# Fitting a nanobody to an Imm70 family immunity protein

How does a binder cover a surface that is both oily and polar? The site on this Imm70 family immunity protein from Galliscardovia ingluviei mixes aromatic rings, which favor burial, with charged groups that are costly to take out of water. The binding outcomes here are predictions drawn from modeled complexes, and neither they nor the structures are measured.

Target: MPIKVWVQDDSKHSCTVGSFAYGNAFFATVCTRLEDGVWGSRFPMVMNYLSWFRTEVEWLSQALLELEVIKRELSALPASDVVWVVDLPEVKPPYDVGGDSEAVNLAEFFTTVDGKNLIDELMDLLAYGQQIDSHVLKNYVYDPYID

Starting nanobody: QVQLVESGGGLVQAGGSLRLSCAASGNIFRNYMMGWYRQTPGSQRELVATIILGNNRYAGNTNYVDSVKGRFTISGDNAKNTVYLQMSSLKPEDTAVYYCNLFESDEETGENYDYWGQGTQVTVSS

Numbering is sequential along each chain, not by an antibody scheme. Every swap is in the binder, in one of its three variable loops (CDRs), and each mutant is made from and compared with the running best.

## Mutant 1

The swaps are methionine 33 to arginine in CDR1 and isoleucine 52 to leucine in CDR2. Both old residues rest against target Tyr49 and Trp52. Predicted affinity is higher, making this the running best.

Arg33 forms a salt bridge with target Glu56 and hydrogen-bonds to the backbone of Arg54, despite that residue's like charge. Leu52 touches target Asn48 and Trp52. The salt bridge plausibly helps, but neither swap is tested alone.

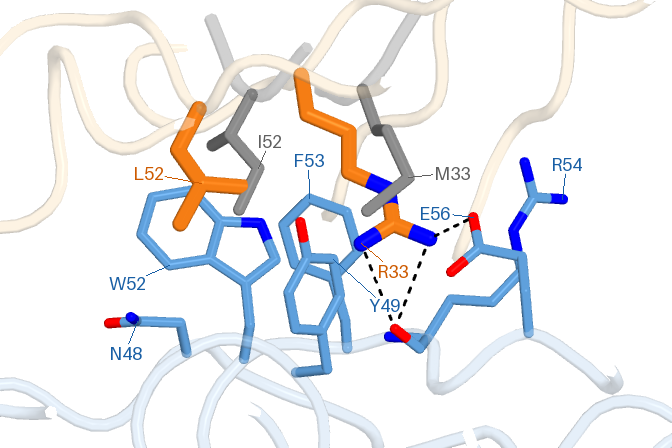
Met33 to Arg and Ile52 to Leu near target Tyr49, Trp52 and Glu56, with old side chains gray, new ones orange and the target blue. In every panel, a dashed line is a polar contact in that particular model; the text counts only contacts that most of the models share.

## Mutant 2

Tyrosine 58 to asparagine changes a CDR2 residue lying against target Trp39 and Trp52. The swap is predicted to be very harmful, and no reliable binding pose emerges. A small amide probably cannot replace a broad ring against two tryptophans.

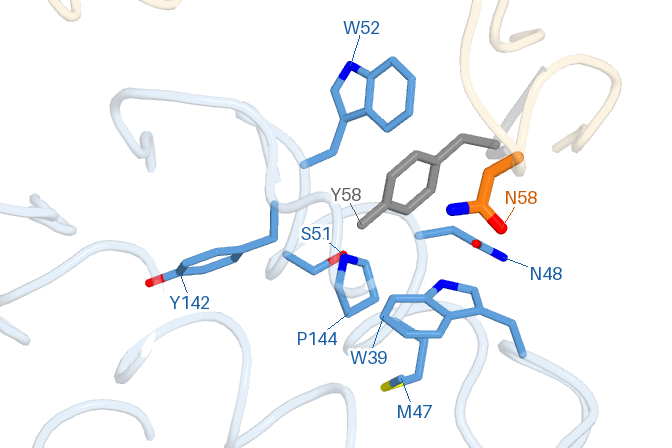
Tyr58 to Asn, overlaid on the earlier pose, near target Trp39 and Trp52.

## Mutant 3

Aspartate 106 to phenylalanine alters a CDR3 position with no steady target contact. The swap is predicted to be helpful and is carried forward.

Phe106 only grazes target Asn139, so its own contacts explain little. The effect may be indirect: binder Ser105 now hydrogen-bonds to Asn139, and binder Asn31 and Glu107 meet target Phe53, though Phe103 leaves it.

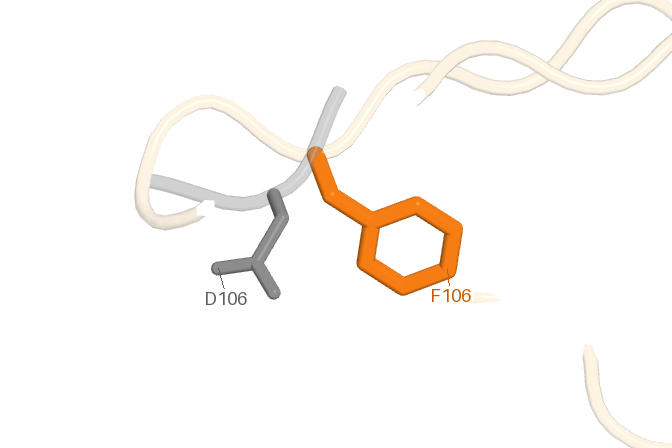
Asp106 to Phe, with no target residue close enough to draw.

## Mutant 4

Two CDR3 swaps come together, phenylalanine 103 to tyrosine and glutamate 108 to lysine. Phe103 leans on target Arg54, while Glu108 brushes Met1. Predicted affinity is far lower, with no dependable pose. A poorly accommodated hydroxyl or the reversed charge could be responsible.

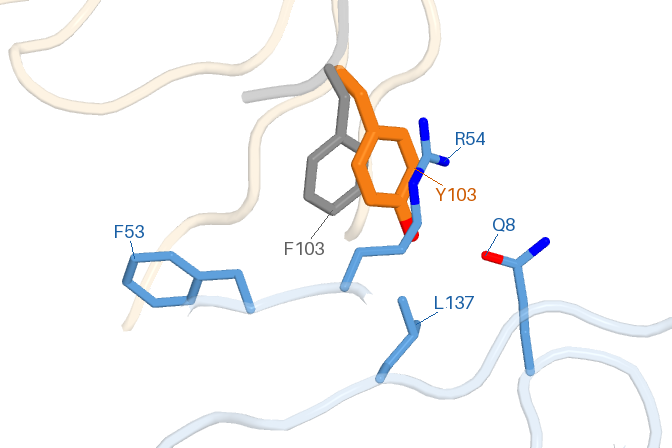
Phe103 to Tyr, overlaid on the earlier pose, near target Phe53 and Arg54.

## Mutant 5

CDR2 receives threonine 50 to leucine and leucine 52 to phenylalanine. Thr50 hydrogen-bonds to target Tyr49, and Leu52 touches Asn48 and Tyr49. The pair is predicted to be harmless but no help, so the running best stands.

Leu50 meets target Tyr49, Glu56 and Trp59, and Phe52 adds target Trp52. Lost hydrogen bonds from binder positions 50 and 33 may offset the extra packing.

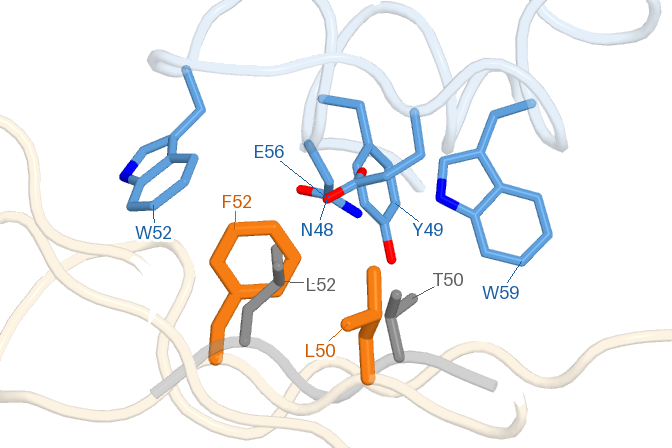
Thr50 to Leu and Leu52 to Phe near target Tyr49, Trp52 and Trp59.

## Mutant 6

Leucine 52 to phenylalanine now accompanies serine 105 to glycine in CDR3. Leu52 touches target Asn48 and Tyr49, while Ser105 touches Phe53 and hydrogen-bonds to Asn139. Predicted affinity is higher, and both swaps enter the running best.

Phe52 again reaches target Trp52, as do binder Arg33 and Phe103, while Gly105 makes only glancing contact. Fuller coverage of that tryptophan may help, but it also appears in mutant 5, so keeping Thr50 or introducing glycine may matter too.

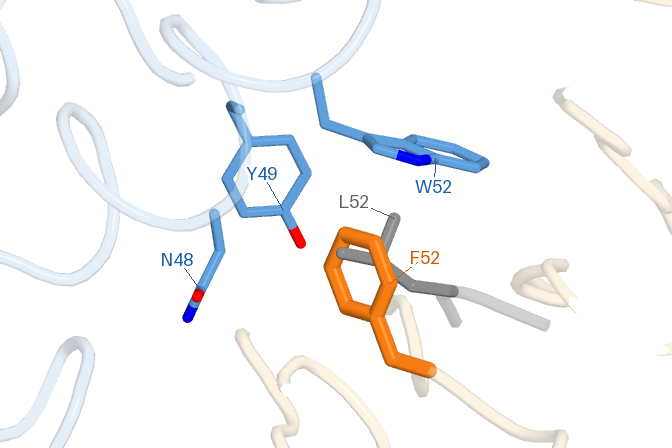
Leu52 to Phe near target Asn48, Tyr49 and Trp52.

## Mutant 7

Glycine 110 to proline joins asparagine 112 to aspartate in CDR3. The Gly110 backbone hydrogen-bonds to target Asn139, and Asn112 sits against Phe53. The combination is predicted to be severely harmful, leaving no credible pose. Proline restricts the backbone and lacks an amide hydrogen, while aspartate puts charge beside an oily ring; either could be costly.

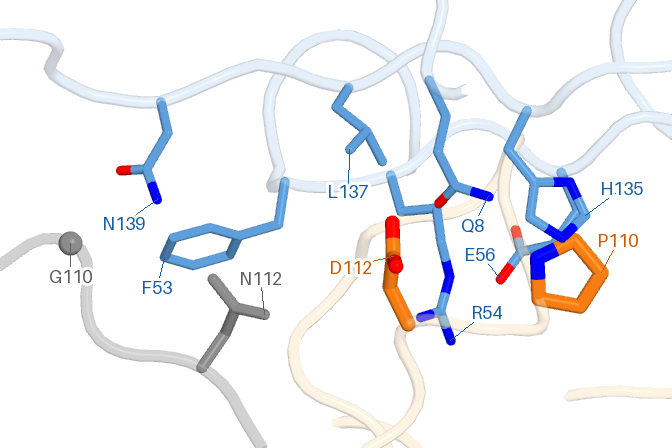
Gly110 to Pro and Asn112 to Asp, overlaid on the earlier pose, near target Phe53 and Asn139.

## Mutant 8

The CDR3 swaps are glutamate 107 to isoleucine and glycine 110 to glutamate. Glu107 touches target Trp52 and Phe53, and the two backbones hydrogen-bond to Tyr140 and Asn139, respectively. Predicted affinity is lower.

The pose shifts, with Ile107 against target Phe53 and Tyr140, and Glu110 forming a salt bridge with Lys4. These contacts apparently cannot repay the loss of both backbone bonds and of binder Tyr58's contact with target Trp39.

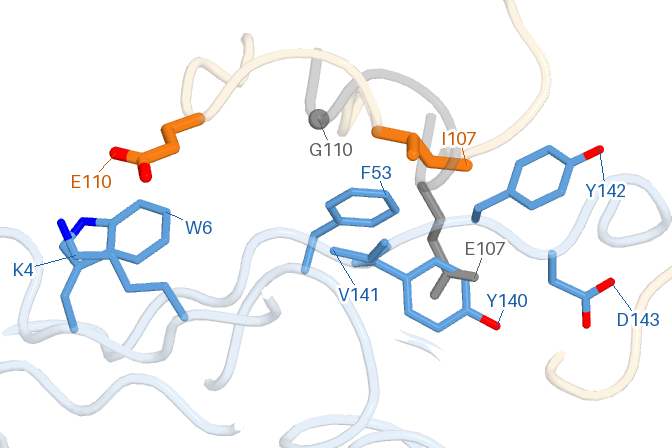
Glu107 to Ile and Gly110 to Glu near target Lys4, Phe53 and Tyr140, with the old binder overlaid on the new pose.

## Mutant 9

Phenylalanine 103 to isoleucine replaces a ring touching target Trp52, Phe53 and Arg54. This swap is predicted to be harmful. Ile103 retains only Arg54, and new hydrogen bonds to that residue from binder Tyr37 and Asn101 seem poor compensation for the lost aromatic packing.

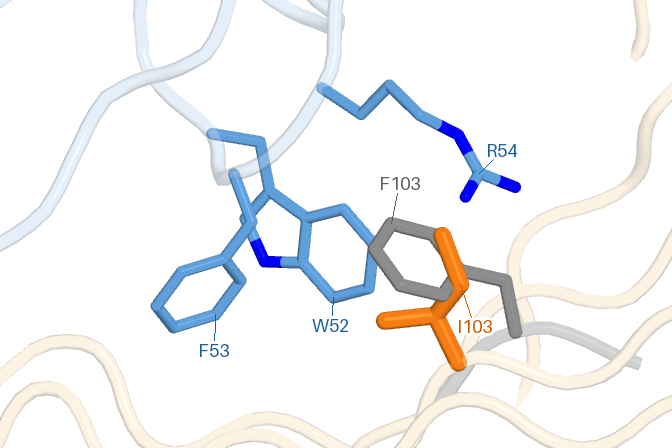
Phe103 to Ile near target Trp52, Phe53 and Arg54.

## Mutant 10

Phenylalanine 106 to aspartate is paired with glutamate 108 to aspartate. Phe106 skims target Phe53, and Glu108 has no lasting partner. Predicted affinity is about the same, and neither swap is kept. Asp106 and Asp108 merely brush target Phe53 and Tyr140, suggesting that the benefit in mutant 3 depends on context.

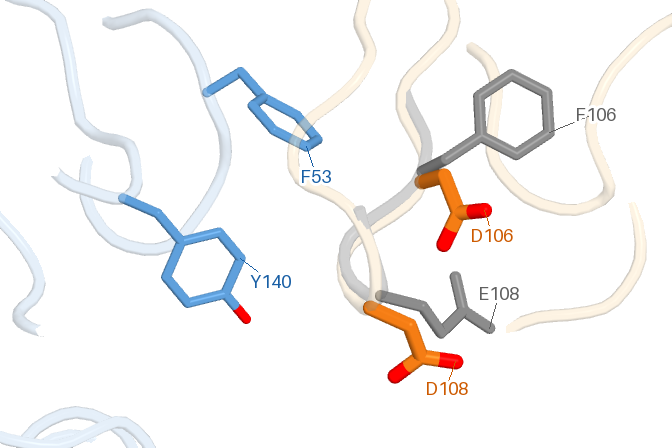
Phe106 to Asp and Glu108 to Asp near target Phe53 and Tyr140.

## Mutant 11

Glutamate 108 to aspartate, on its own, shortens a side chain without a steady contact. It is predicted to be harmless, with no gain. Asp108 also finds no partner, which probably explains the indifference.

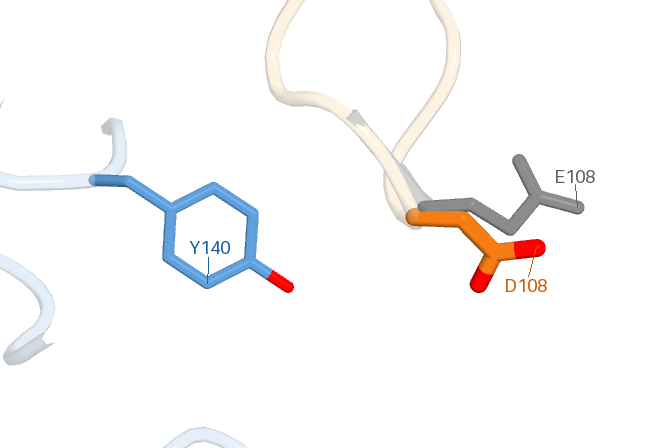
Glu108 to Asp near target Tyr140.

## Mutant 12

Arginine 57 to asparagine changes a CDR2 residue resting on target Trp39. Predicted affinity is much lower, and the model settles on no trustworthy pose. Arginine's long chain and flat, cationic tip suit a tryptophan ring, and asparagine likely offers too little reach and no charge.

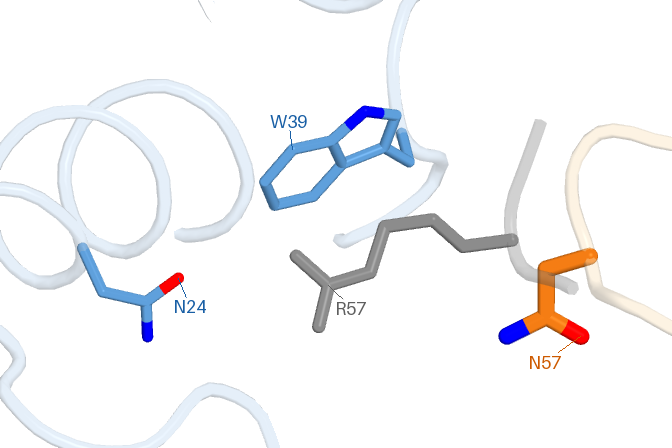
Arg57 to Asn, overlaid on the earlier pose, near target Asn24 and Trp39.

## Mutant 13

Arginine 30 to lysine in CDR1 accompanies phenylalanine 106 to aspartate. Arg30 has no stable contact, and Phe106 grazes target Phe53. Predicted affinity is essentially unchanged, so the running best stays. Lys30 remains unengaged and Asp106 only skims Phe53, as expected of peripheral positions.

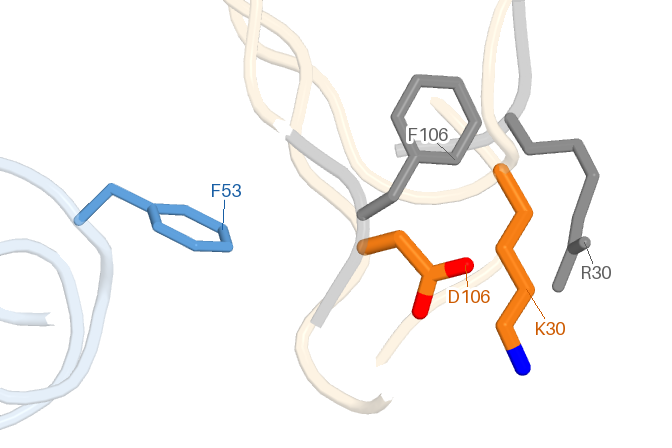
Arg30 to Lys and Phe106 to Asp, with target Phe53.

## Mutant 14

Arginine 57 to phenylalanine comes with asparagine 112 to aspartate. The old residues touch target Trp39 and Phe53, respectively. Together the swaps are predicted to be very harmful, and the pose is uncertain. Losing Arg57 may suffice, as in mutant 12, but Asp112 also appears in mutant 7, so blame cannot be assigned.

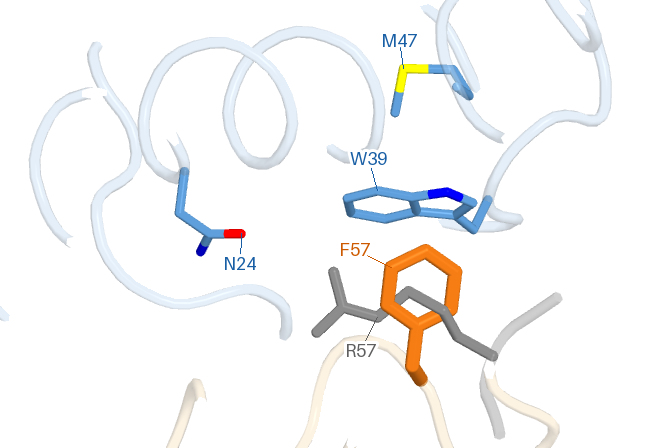
Arg57 to Phe near target Asn24, Trp39 and Met47.

## Mutant 15

The swaps are threonine 50 to isoleucine and phenylalanine 52 to tryptophan. Thr50 hydrogen-bonds to target Tyr49, and Phe52 touches Asn48, Tyr49 and Trp52. Predicted affinity holds level, and neither is adopted. Ile50 trades the hydrogen bond for packing, while the larger ring keeps the same partners, suggesting room for bulk but little reward.

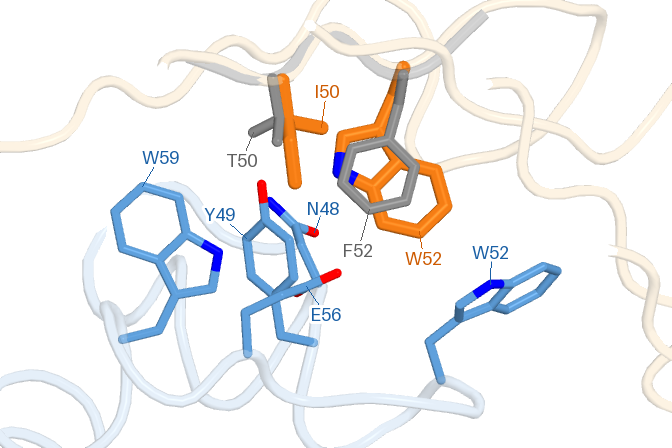
Thr50 to Ile and Phe52 to Trp near target Asn48, Tyr49 and Trp52.

## Mutant 16

Threonine 50 to serine trims a methyl from the residue bonded to target Tyr49. The swap is predicted to be harmless, without improving on the running best. Ser50 keeps the hydrogen bond, so the methyl seems dispensable.

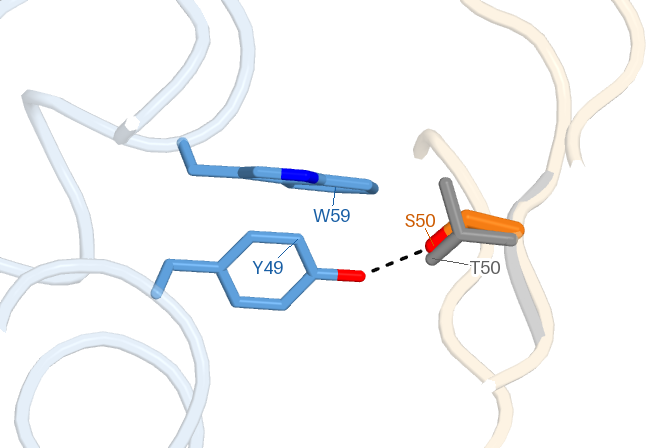
Thr50 to Ser near target Tyr49 and Trp59.

## Mutant 17

Arginine 33 to histidine replaces a residue that touches target Tyr49 and Trp52 and pairs with Glu56. Predicted affinity is far lower, with no convincing pose. Histidine is shorter and mostly neutral, so the salt bridge is probably lost. The original methionine also lacks charge, so a rigid ring may fit poorly too.

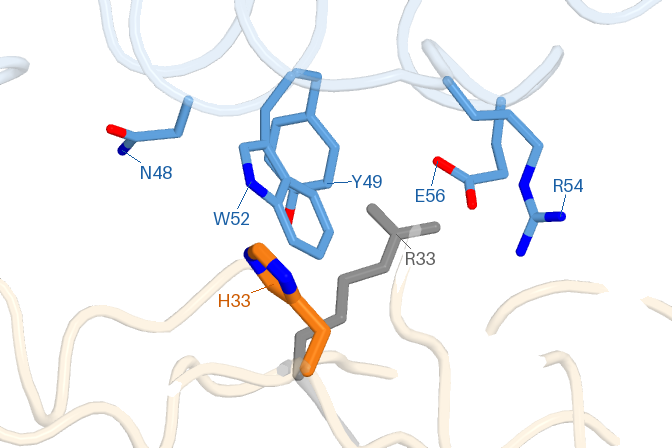
Arg33 to His, overlaid on the earlier pose, near target Tyr49, Trp52 and Glu56.

## What this target wants

The overall best is mutant 6, carrying Arg33, Phe52, Gly105 and Phe106. Its predicted affinity is far higher than the starting design's.

Final nanobody: QVQLVESGGGLVQAGGSLRLSCAASGNIFRNYRMGWYRQTPGSQRELVATIFLGNNRYAGNTNYVDSVKGRFTISGDNAKNTVYLQMSSLKPEDTAVYYCNLFEGFEETGENYDYWGQGTQVTVSS

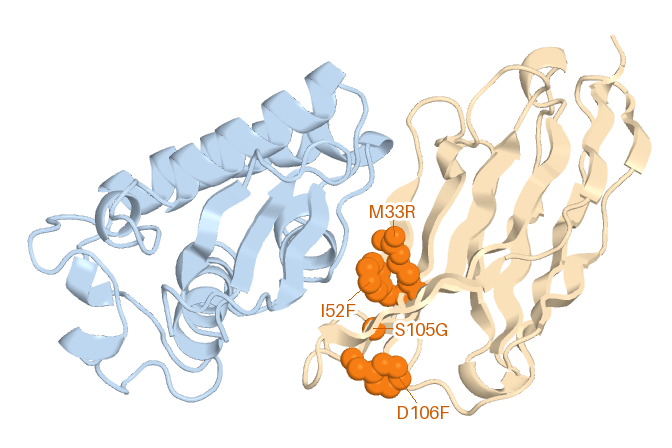
The final complex, with the target pale blue, the binder pale orange and changed side chains as orange spheres.

The predictions favor covering the target's rings with large side chains: binder Tyr58 against Trp39 and Trp52, Phe103 against Trp52 and Phe53, and an aromatic at binder position 52 against Tyr49 and Trp52. They favor arginine at 57 on target Trp39, and at 33, where it reaches target Glu56. Binder Asp114 pairs with target Arg54, though it is never varied.

Binder positions 30, 50, 106 and 108 tolerate some substitution. The predictions argue against shrinking 33, 57, 58 or 103, and, less specifically, against disturbing Glu107, Gly110 and Asn112, which hold CDR3 against target Phe53, Asn139 and Tyr140.